Designing a minibinder against a tapeworm LIM-domain protein

The surface that the binder covers is made of two short stretches of strand, the loops around them and part of a helix, with aromatic side chains set among polar and charged ones. It belongs to a four and a half LIM domains-containing protein from Eucestoda, and the sequence here may be only one domain of it.

Target: MVEKCAKCHGDITGQVVIALGQKWHNECFVCLGCRTPLQGKSFFNKDGSVYCIECRKEKFDPTCAKCFKKIDPTIKYSVYQDKTYHRDCFTCAQCRLPLDGKRFVSKDGQFVCAHH

Starting binder, 80 residues: GPPLPWYDVIIERIDDKGKVPEDEYSMPEKEMKEFVDALVERNDLVPVPMPESDDDDYGFKFAFESDKNGIRVYVRRIKQ

Computed backbone of the complex, before any changes:
């Protein structure tokens, strides 16, 4: 039985790329962002779309709403009101303690623990 | 001999509004070990048992989590 490519549905007569529980031509299994072939390379899958790691960083890594730099998504970070922050950026402006899981208020564009 | 092992690494996060959509990575064994070790160290993860599953097309499975940080990491080996 000849395998069918998950992307183009054509016959795969040579080497088969196995990924995402499916089978692909090598030339069909490419990064959606830059079209680099992904066989033998680490890749990121988001809702069925595949990307090389560099395109994942460029397109999907969160941006800190305080310092405006990219957040390494492999480390813990804070989310508040649909914005993302480095853990060290989501701290009380007065005492610098983390705000995750605590009561706080917004004063002049900064966050302050409720006990101040 | 058999081909070198390949792995899926799946990251789940739960924020104040519920579960965030999963991030899924696929990588060879050496890269998987380095990536998972970094995830464990950076996120204070501890190993946990995987839930039992009848659908084991990927081979061995294991998991890590941190309930306080709202993150789970699942690792499964891809059979080839």
């Amino acid at each position: 039985m000849v395998e069918k490519c998950a992307k183009c549905h054509g016959d795969i007569t040579g080497q088969v790329v196995i990924a995402l529980g499916q089978k692909w031509h090598n030339e069909c299994f490419v990064c959606l962002g830059c079209r680099t072939p992904l066989q033998g390379k680490s890749f990121f899958n988001k809702d069925g779309s595949v990307y090389c790691i560099e395109c994942r960083k460029e397109k999907f890594d969160p941006t800190c709403a305080k310092c405006f730099k990219k957040i390494d998504p492999t480390i813990k970070y804070s989310v508040y009101q649909d914005k993302t922050y480095h853990r060290d950026c989501f701290t009380c402006a007065q005492c610098r303690l983390p705000l995750d899981g605590k009561r706080f208020v917004s004063k002049d564009g900064q966050f302050v623990c409720a006990h101040h | 001999g058999p081909p070198l092992p390949w792995y899926d690494v799946i990251i789940e996060r739960i924020d104040d509004k519920g579960k965030v959509p999963e991030d899924e990575y696929s990588m060879p064994e050496k890269e998987m070990k380095e990536f998972v070790d970094a995830l464990v160290e950076r996120n204070d993860l501890v190993p946990v048992p995987m839930p039992e599953s009848d659908d084991d097309d990927y081979g061995f499975k294991f998991a890590f989590e941190s309930d306080k940080n709202g993150i789970r990491v699942y690792v499964r080996r891809i059979k080839q």

Every structure here is computed, and every verdict on binding is a prediction drawn from a modeled interface, not a measurement. Each round makes one or more replacements in the current lead, the best design so far, and is compared with it. The starting binder, our first lead, has no reliably predicted position on the target.

1. The predicted effect of E31Q, F35S and R42S on binding is detrimental. Together they strip two charges and an aromatic ring from the binder's first helix. Neither version docks convincingly, so we cannot trace the loss to a contact or a single replacement, and the set is dropped.

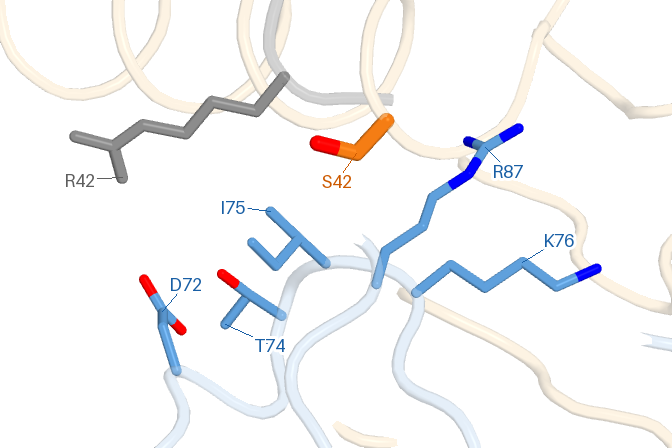
R42S near target T74, I75 and K76, with the old side chain gray, the new one orange and target residues blue. These views use one predicted model apiece and draw its polar contacts as dashes; some don't hold up in repeat predictions, and the text doesn't count them.

2. The change is E31S, and the modeled hold on the target is neither tighter nor looser. A long acidic side chain on the helix becomes a short hydroxyl. With the binder's placement still uncertain, this says little about what the position needs. E31 stays.

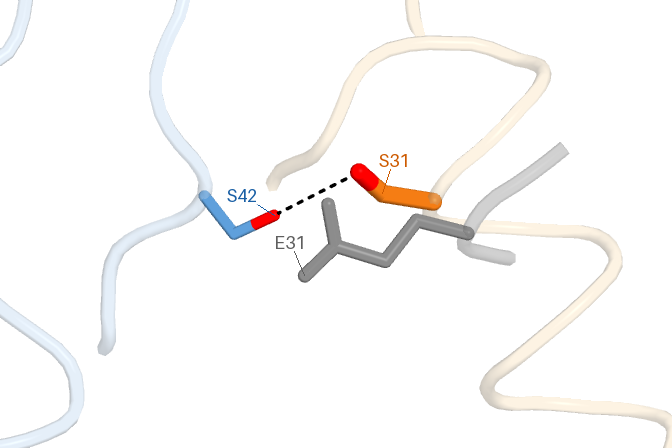
E31S beside target S42.

3. With M27D, the binder is predicted to underperform the current lead. A flexible, nonpolar residue in the second strand becomes a short acid. Aspartate generally suits strands poorly, which may matter, but there is no dependable pose in which to check.

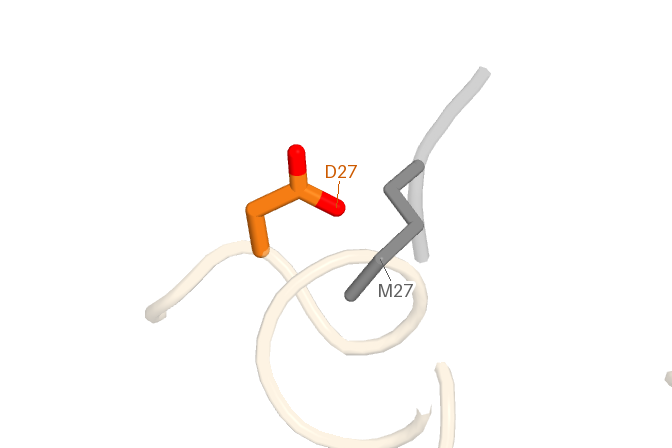
M27D, with the old binder laid onto the new pose and no target residue near enough to draw.

4. E24K and N69K presumably make the binder inferior to the current lead in predicted binding. One reverses a charge in the second strand and the other adds a positive charge to a loop. The binder still fails to settle, leaving the cause open, and neither is kept.

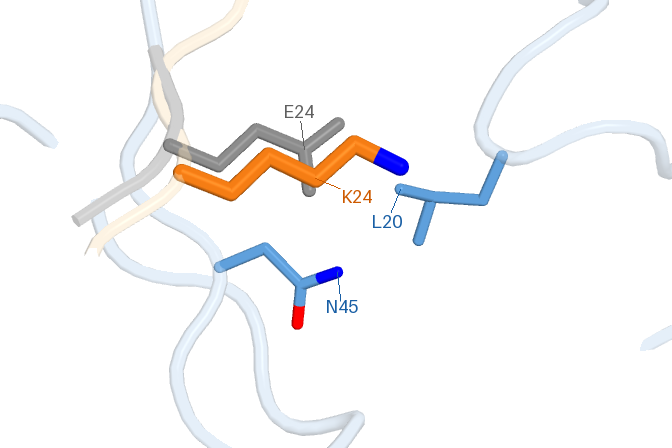
E24K near target L20 and N45.

5. M27I has an unfavorable computed effect on binding. Isoleucine is nonpolar and usually comfortable in strands, so poor strand preference cannot account for both this result and M27D. No trustworthy contacts are available to explain it, and methionine remains.

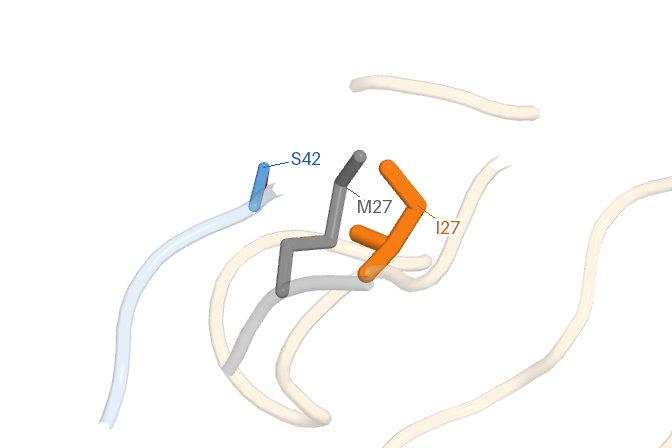
M27I beside target S42.

6. After Y58L, the predicted grip on the target is about the same. The leucine sits in a binder loop and makes no lasting contact with the target, so the smaller side chain offers no evident benefit. The starting sequence is still the lead.

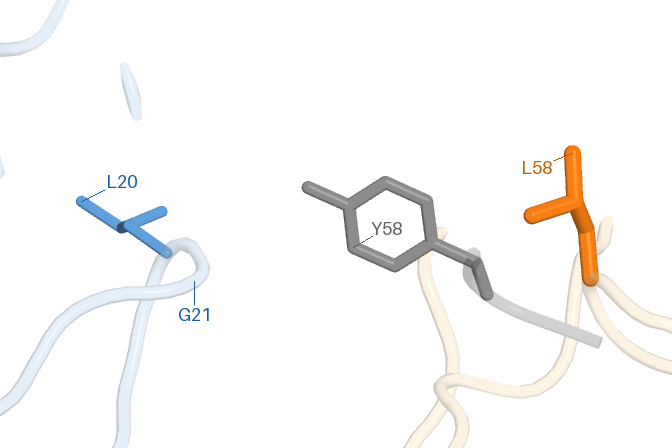
Y58L near target L20 and G21.

7. The W6M variant outperforms the current lead in predicted binding and takes its place. Where the tryptophan version had no clear pose, methionine in the first strand rests against target G40 and F43. A slim, flexible side chain plausibly fits beside this loop and ring more easily than a rigid indole.

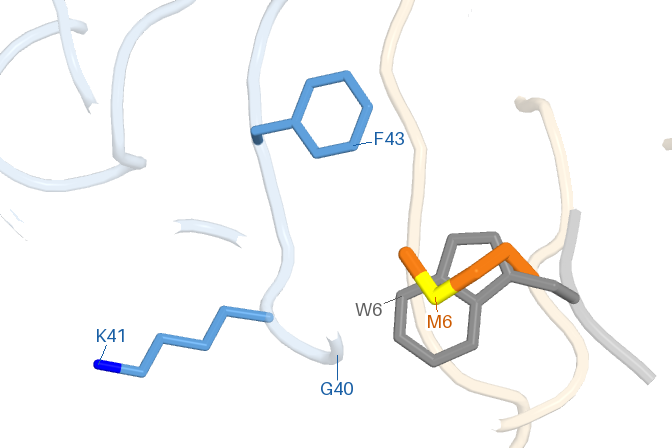
W6M with target G40, K41 and F43.

8. L4I, E31I and N43L together are expected to make the binder far inferior to the current lead. In the lead, loop residue L4 only grazes target G40, but E31 hydrogen-bonds to target S42, and binder N43 bonds to the backbone of target T74 and K76 while lying against I75. Nonpolar side chains cannot make those bonds, a likely reason why the variant loses its defined pose, though the three replacements are not tested separately.

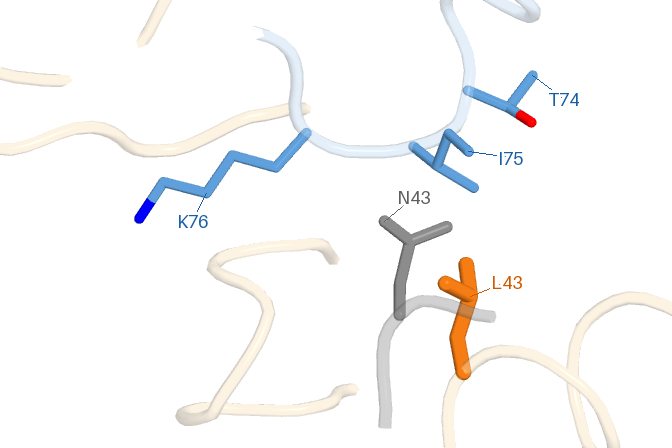
N43L with target T74, I75 and K76.

9. The modeled effect of S26F and R42N on binding is favorable, and both are carried forward. Binder position 26 keeps its backbone hydrogen bond and packing with target F43, and the new ring also reaches L20 and N45. On the helix, arginine only leaned on target I75, whereas asparagine adds packing with T74 and hydrogen bonds to that residue and its backbone. Elsewhere, binder E24 gains a bond to target N45, and binder P28 and A38 meet target S42 and T74, respectively. Either replacement could be responsible.

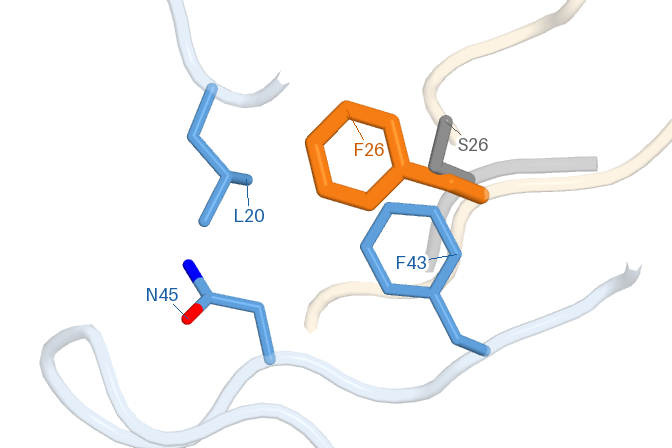
S26F with target L20, F43 and N45.

10. The changes are F26K, N42L and N43Q, and the predicted hold is far looser. Lysine puts a charge where the ring met target L20 and F43. Leucine cannot reproduce the hydrogen bonds from binder N42 to target T74, and glutamine lengthens the amide that bonded to the T74 backbone. Any of these could explain why the binder no longer docks reliably.

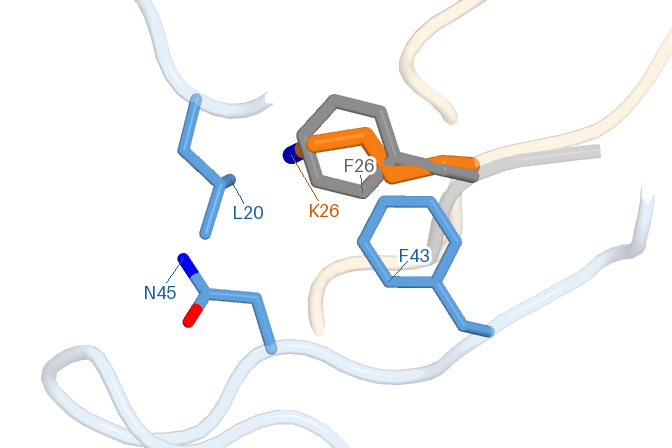
F26K with target L20, F43 and N45.

11. F26T matches the current lead in computed binding and is not adopted. Threonine gives up target L20 and N45 but keeps the backbone bond and packing with F43, while binder M6 gains contact with target G40. The ring thus seems dispensable if the strand pairing survives. This hints that R42N mattered in round 9, without proving it.

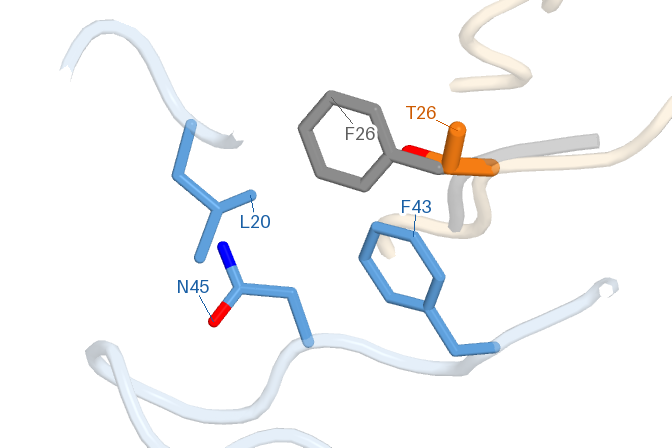
F26T with target L20, F43 and N45.

12. F35Y presumably leaves the binder on par with the current lead in predicted affinity. Both rings lie against target T74 from the first helix, although binder A38 loses its contact with that residue. The added hydroxyl finds no hydrogen-bond partner on the target, and phenylalanine stays.

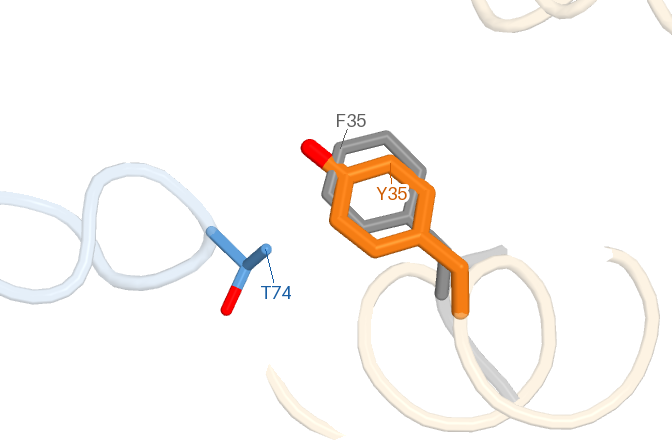
F35Y beside target T74.

13. M27K has a favorable predicted effect on binding and gives a new lead. Lysine sits against target S42 just as methionine did, and neighboring binder P28 picks up target K41. No salt bridge appears, so the contacts only partly explain the gain. A long, unbranched side chain may suit this position, which would fit the poorer aspartate and isoleucine, although those were tried before the binder had a settled pose.

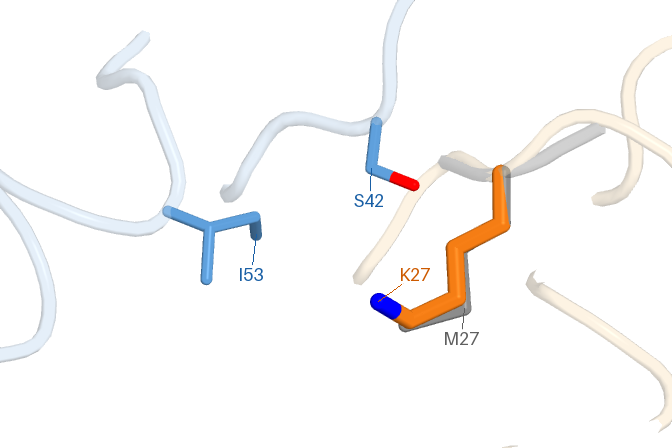
M27K with target S42 and I53.

14. With D23Y, the modeled hold on the target becomes much looser. The aspartate, in the second strand, contacts target F44 and forms a salt bridge with R56 on the target's helix. Tyrosine keeps F44, reaches P73 and bonds to the backbone of F60, but loses the bridge. Binder K27 also gains a hydrogen bond to target S42 as P28 slips off it. The new contacts apparently cannot make up for the charge pair, so D23 stays.

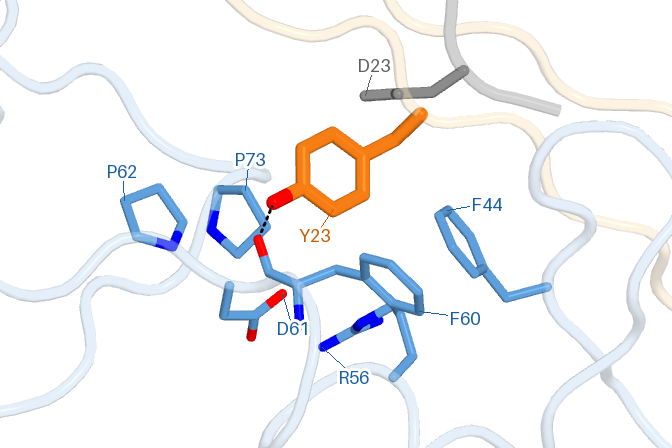
D23Y with target F44, R56, F60 and P73.

15. F35N is predicted to underperform the current lead by a wide margin. The ring that lay against target T74 becomes a small polar amide, and the binder's placement turns uncertain. Since tyrosine was tolerated, a large ring seems to be what counts, whether for covering T74 or for supporting the binder's own helix.

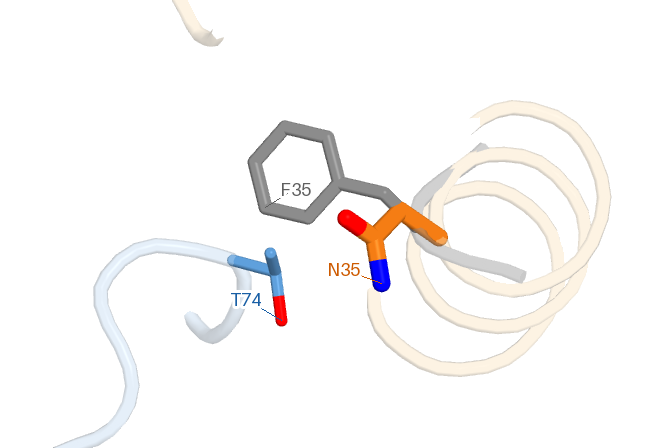
F35N beside target T74, with the variant laid onto the earlier design's pose.

16. K17E, E22R and R77K are expected to make the binder inferior to the current lead. None of the original residues has a steady contact with the target, and afterward only E17, in a loop, brushes target Q81. Binder K27 and N43 gain hydrogen bonds to target S42 and the K76 backbone, respectively, while binder D23 loses target F44. That loss may contribute, but the contacts single out no replacement, and the set is dropped.

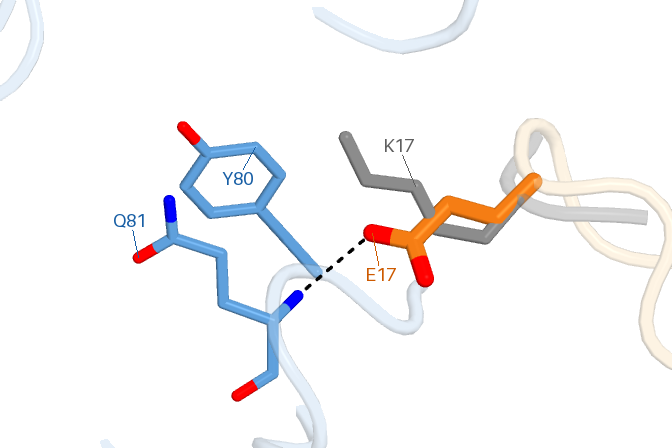
K17E near target Y80 and Q81, with the old binder laid onto the new pose.

17. The computed effect of M6T, F26V and P28D on binding is detrimental. Binder position 6 loses target G40 and F43, position 28 loses K41 and S42, and V26 merely skims S42, without the backbone bond to F43. The binder shifts: its E22 now meets target F44, and D23 takes over from E24 in pairing with target N45, giving up F44 and the R56 salt bridge. The strand seems to have slid out of register. Similarly sized threonine was tolerated at 26, so we cannot simply blame the missing ring.

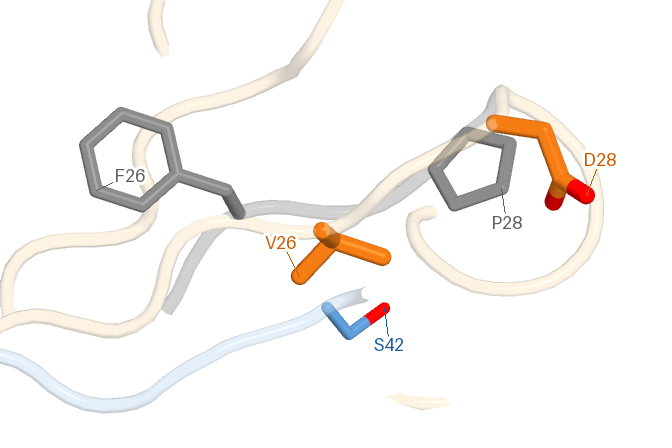
F26V and P28D near target S42, with the old binder laid onto the new pose.

18. The change is K61L, and the predicted hold is far looser. Neither side chain at this position in the third strand makes a steady contact with the target, so the interface offers no explanation. An effect on the binder's own fold is possible, and lysine is retained.

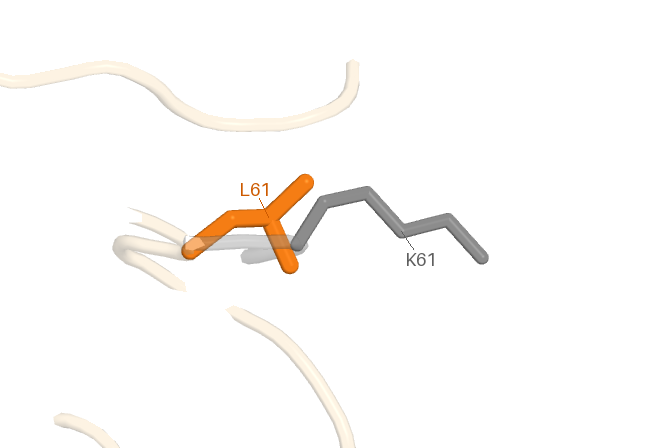
K61L, with no target residue near enough to draw.

19. With P3S, K17E and P21T, the binder outperforms the current lead in predicted binding, and all three are kept. Positions 3, in a loop, and 21, in the second strand, have no steady target contact before or after. E17 now lies against target Y80 and hydrogen-bonds to the backbone of Q81 and D82. The gain comes despite like charges meeting, binder E17 near target D82 and binder D16 near target D100. K17E was also in the poorer set of round 16, so it cannot take the credit alone; removing the prolines may help the loop reach the target.

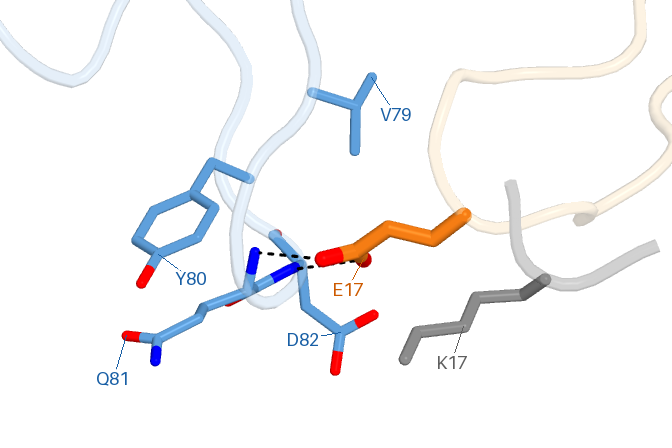
K17E with target V79, Y80, Q81 and D82, the old binder laid onto the new pose.

The best design overall comes from round 19 and carries P3S, W6M, K17E, P21T, S26F, M27K and R42N. Its predicted binding is far better than that of the start, and its interface is modeled with confidence.

Final binder: GPSLPMYDVIIERIDDEGKVTEDEYFKPEKEMKEFVDALVENNDLVPVPMPESDDDDYGFKFAFESDKNGIRVYVRRIKQ

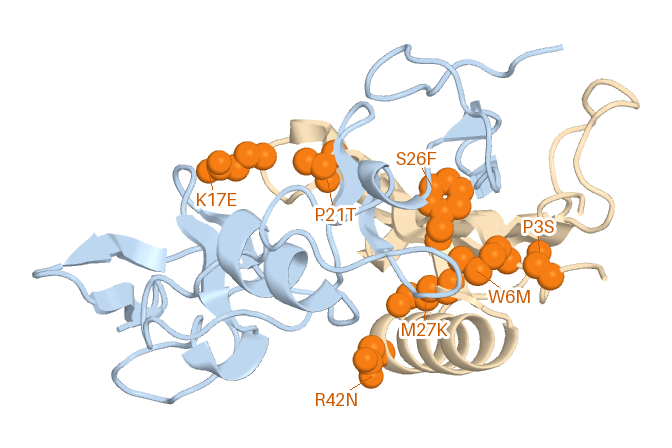
The whole final complex, with the target pale blue, the binder pale orange and side chains that differ from the start as orange spheres.

What does this target want? The predictions favor, first, a binder strand paired with the target's own, through backbone bonds from binder E24 and F26 to target N45 and F43. Along it, they favor an acid at 23 facing target R56, phenylalanine or threonine at 26, and lysine at 27 beside target S42. Binder Y25, never varied, covers target F44, I53 and R56. Methionine is preferred to tryptophan at 6, although it is not among the final contacts.

Second, they favor a helix against the target's T74 to K76 loop, with an aromatic ring at 35 and short amides at 42 and 43 for hydrogen bonding, while binder E31 bonds to target S42. Third, binder R13, D15, D16 and E17 run along the target from P73 to D82, largely through packing and bonds to its backbone. The polar helix residues and E17 are supported only by contacts and combined replacements.

The predictions argue against trading the salt bridge at 23 for bulk, putting a small polar residue at 35, making the helix's hydrogen-bonding positions nonpolar, or disturbing the strand register. They also disfavor leucine at 61, a reminder that a position can matter without touching the target.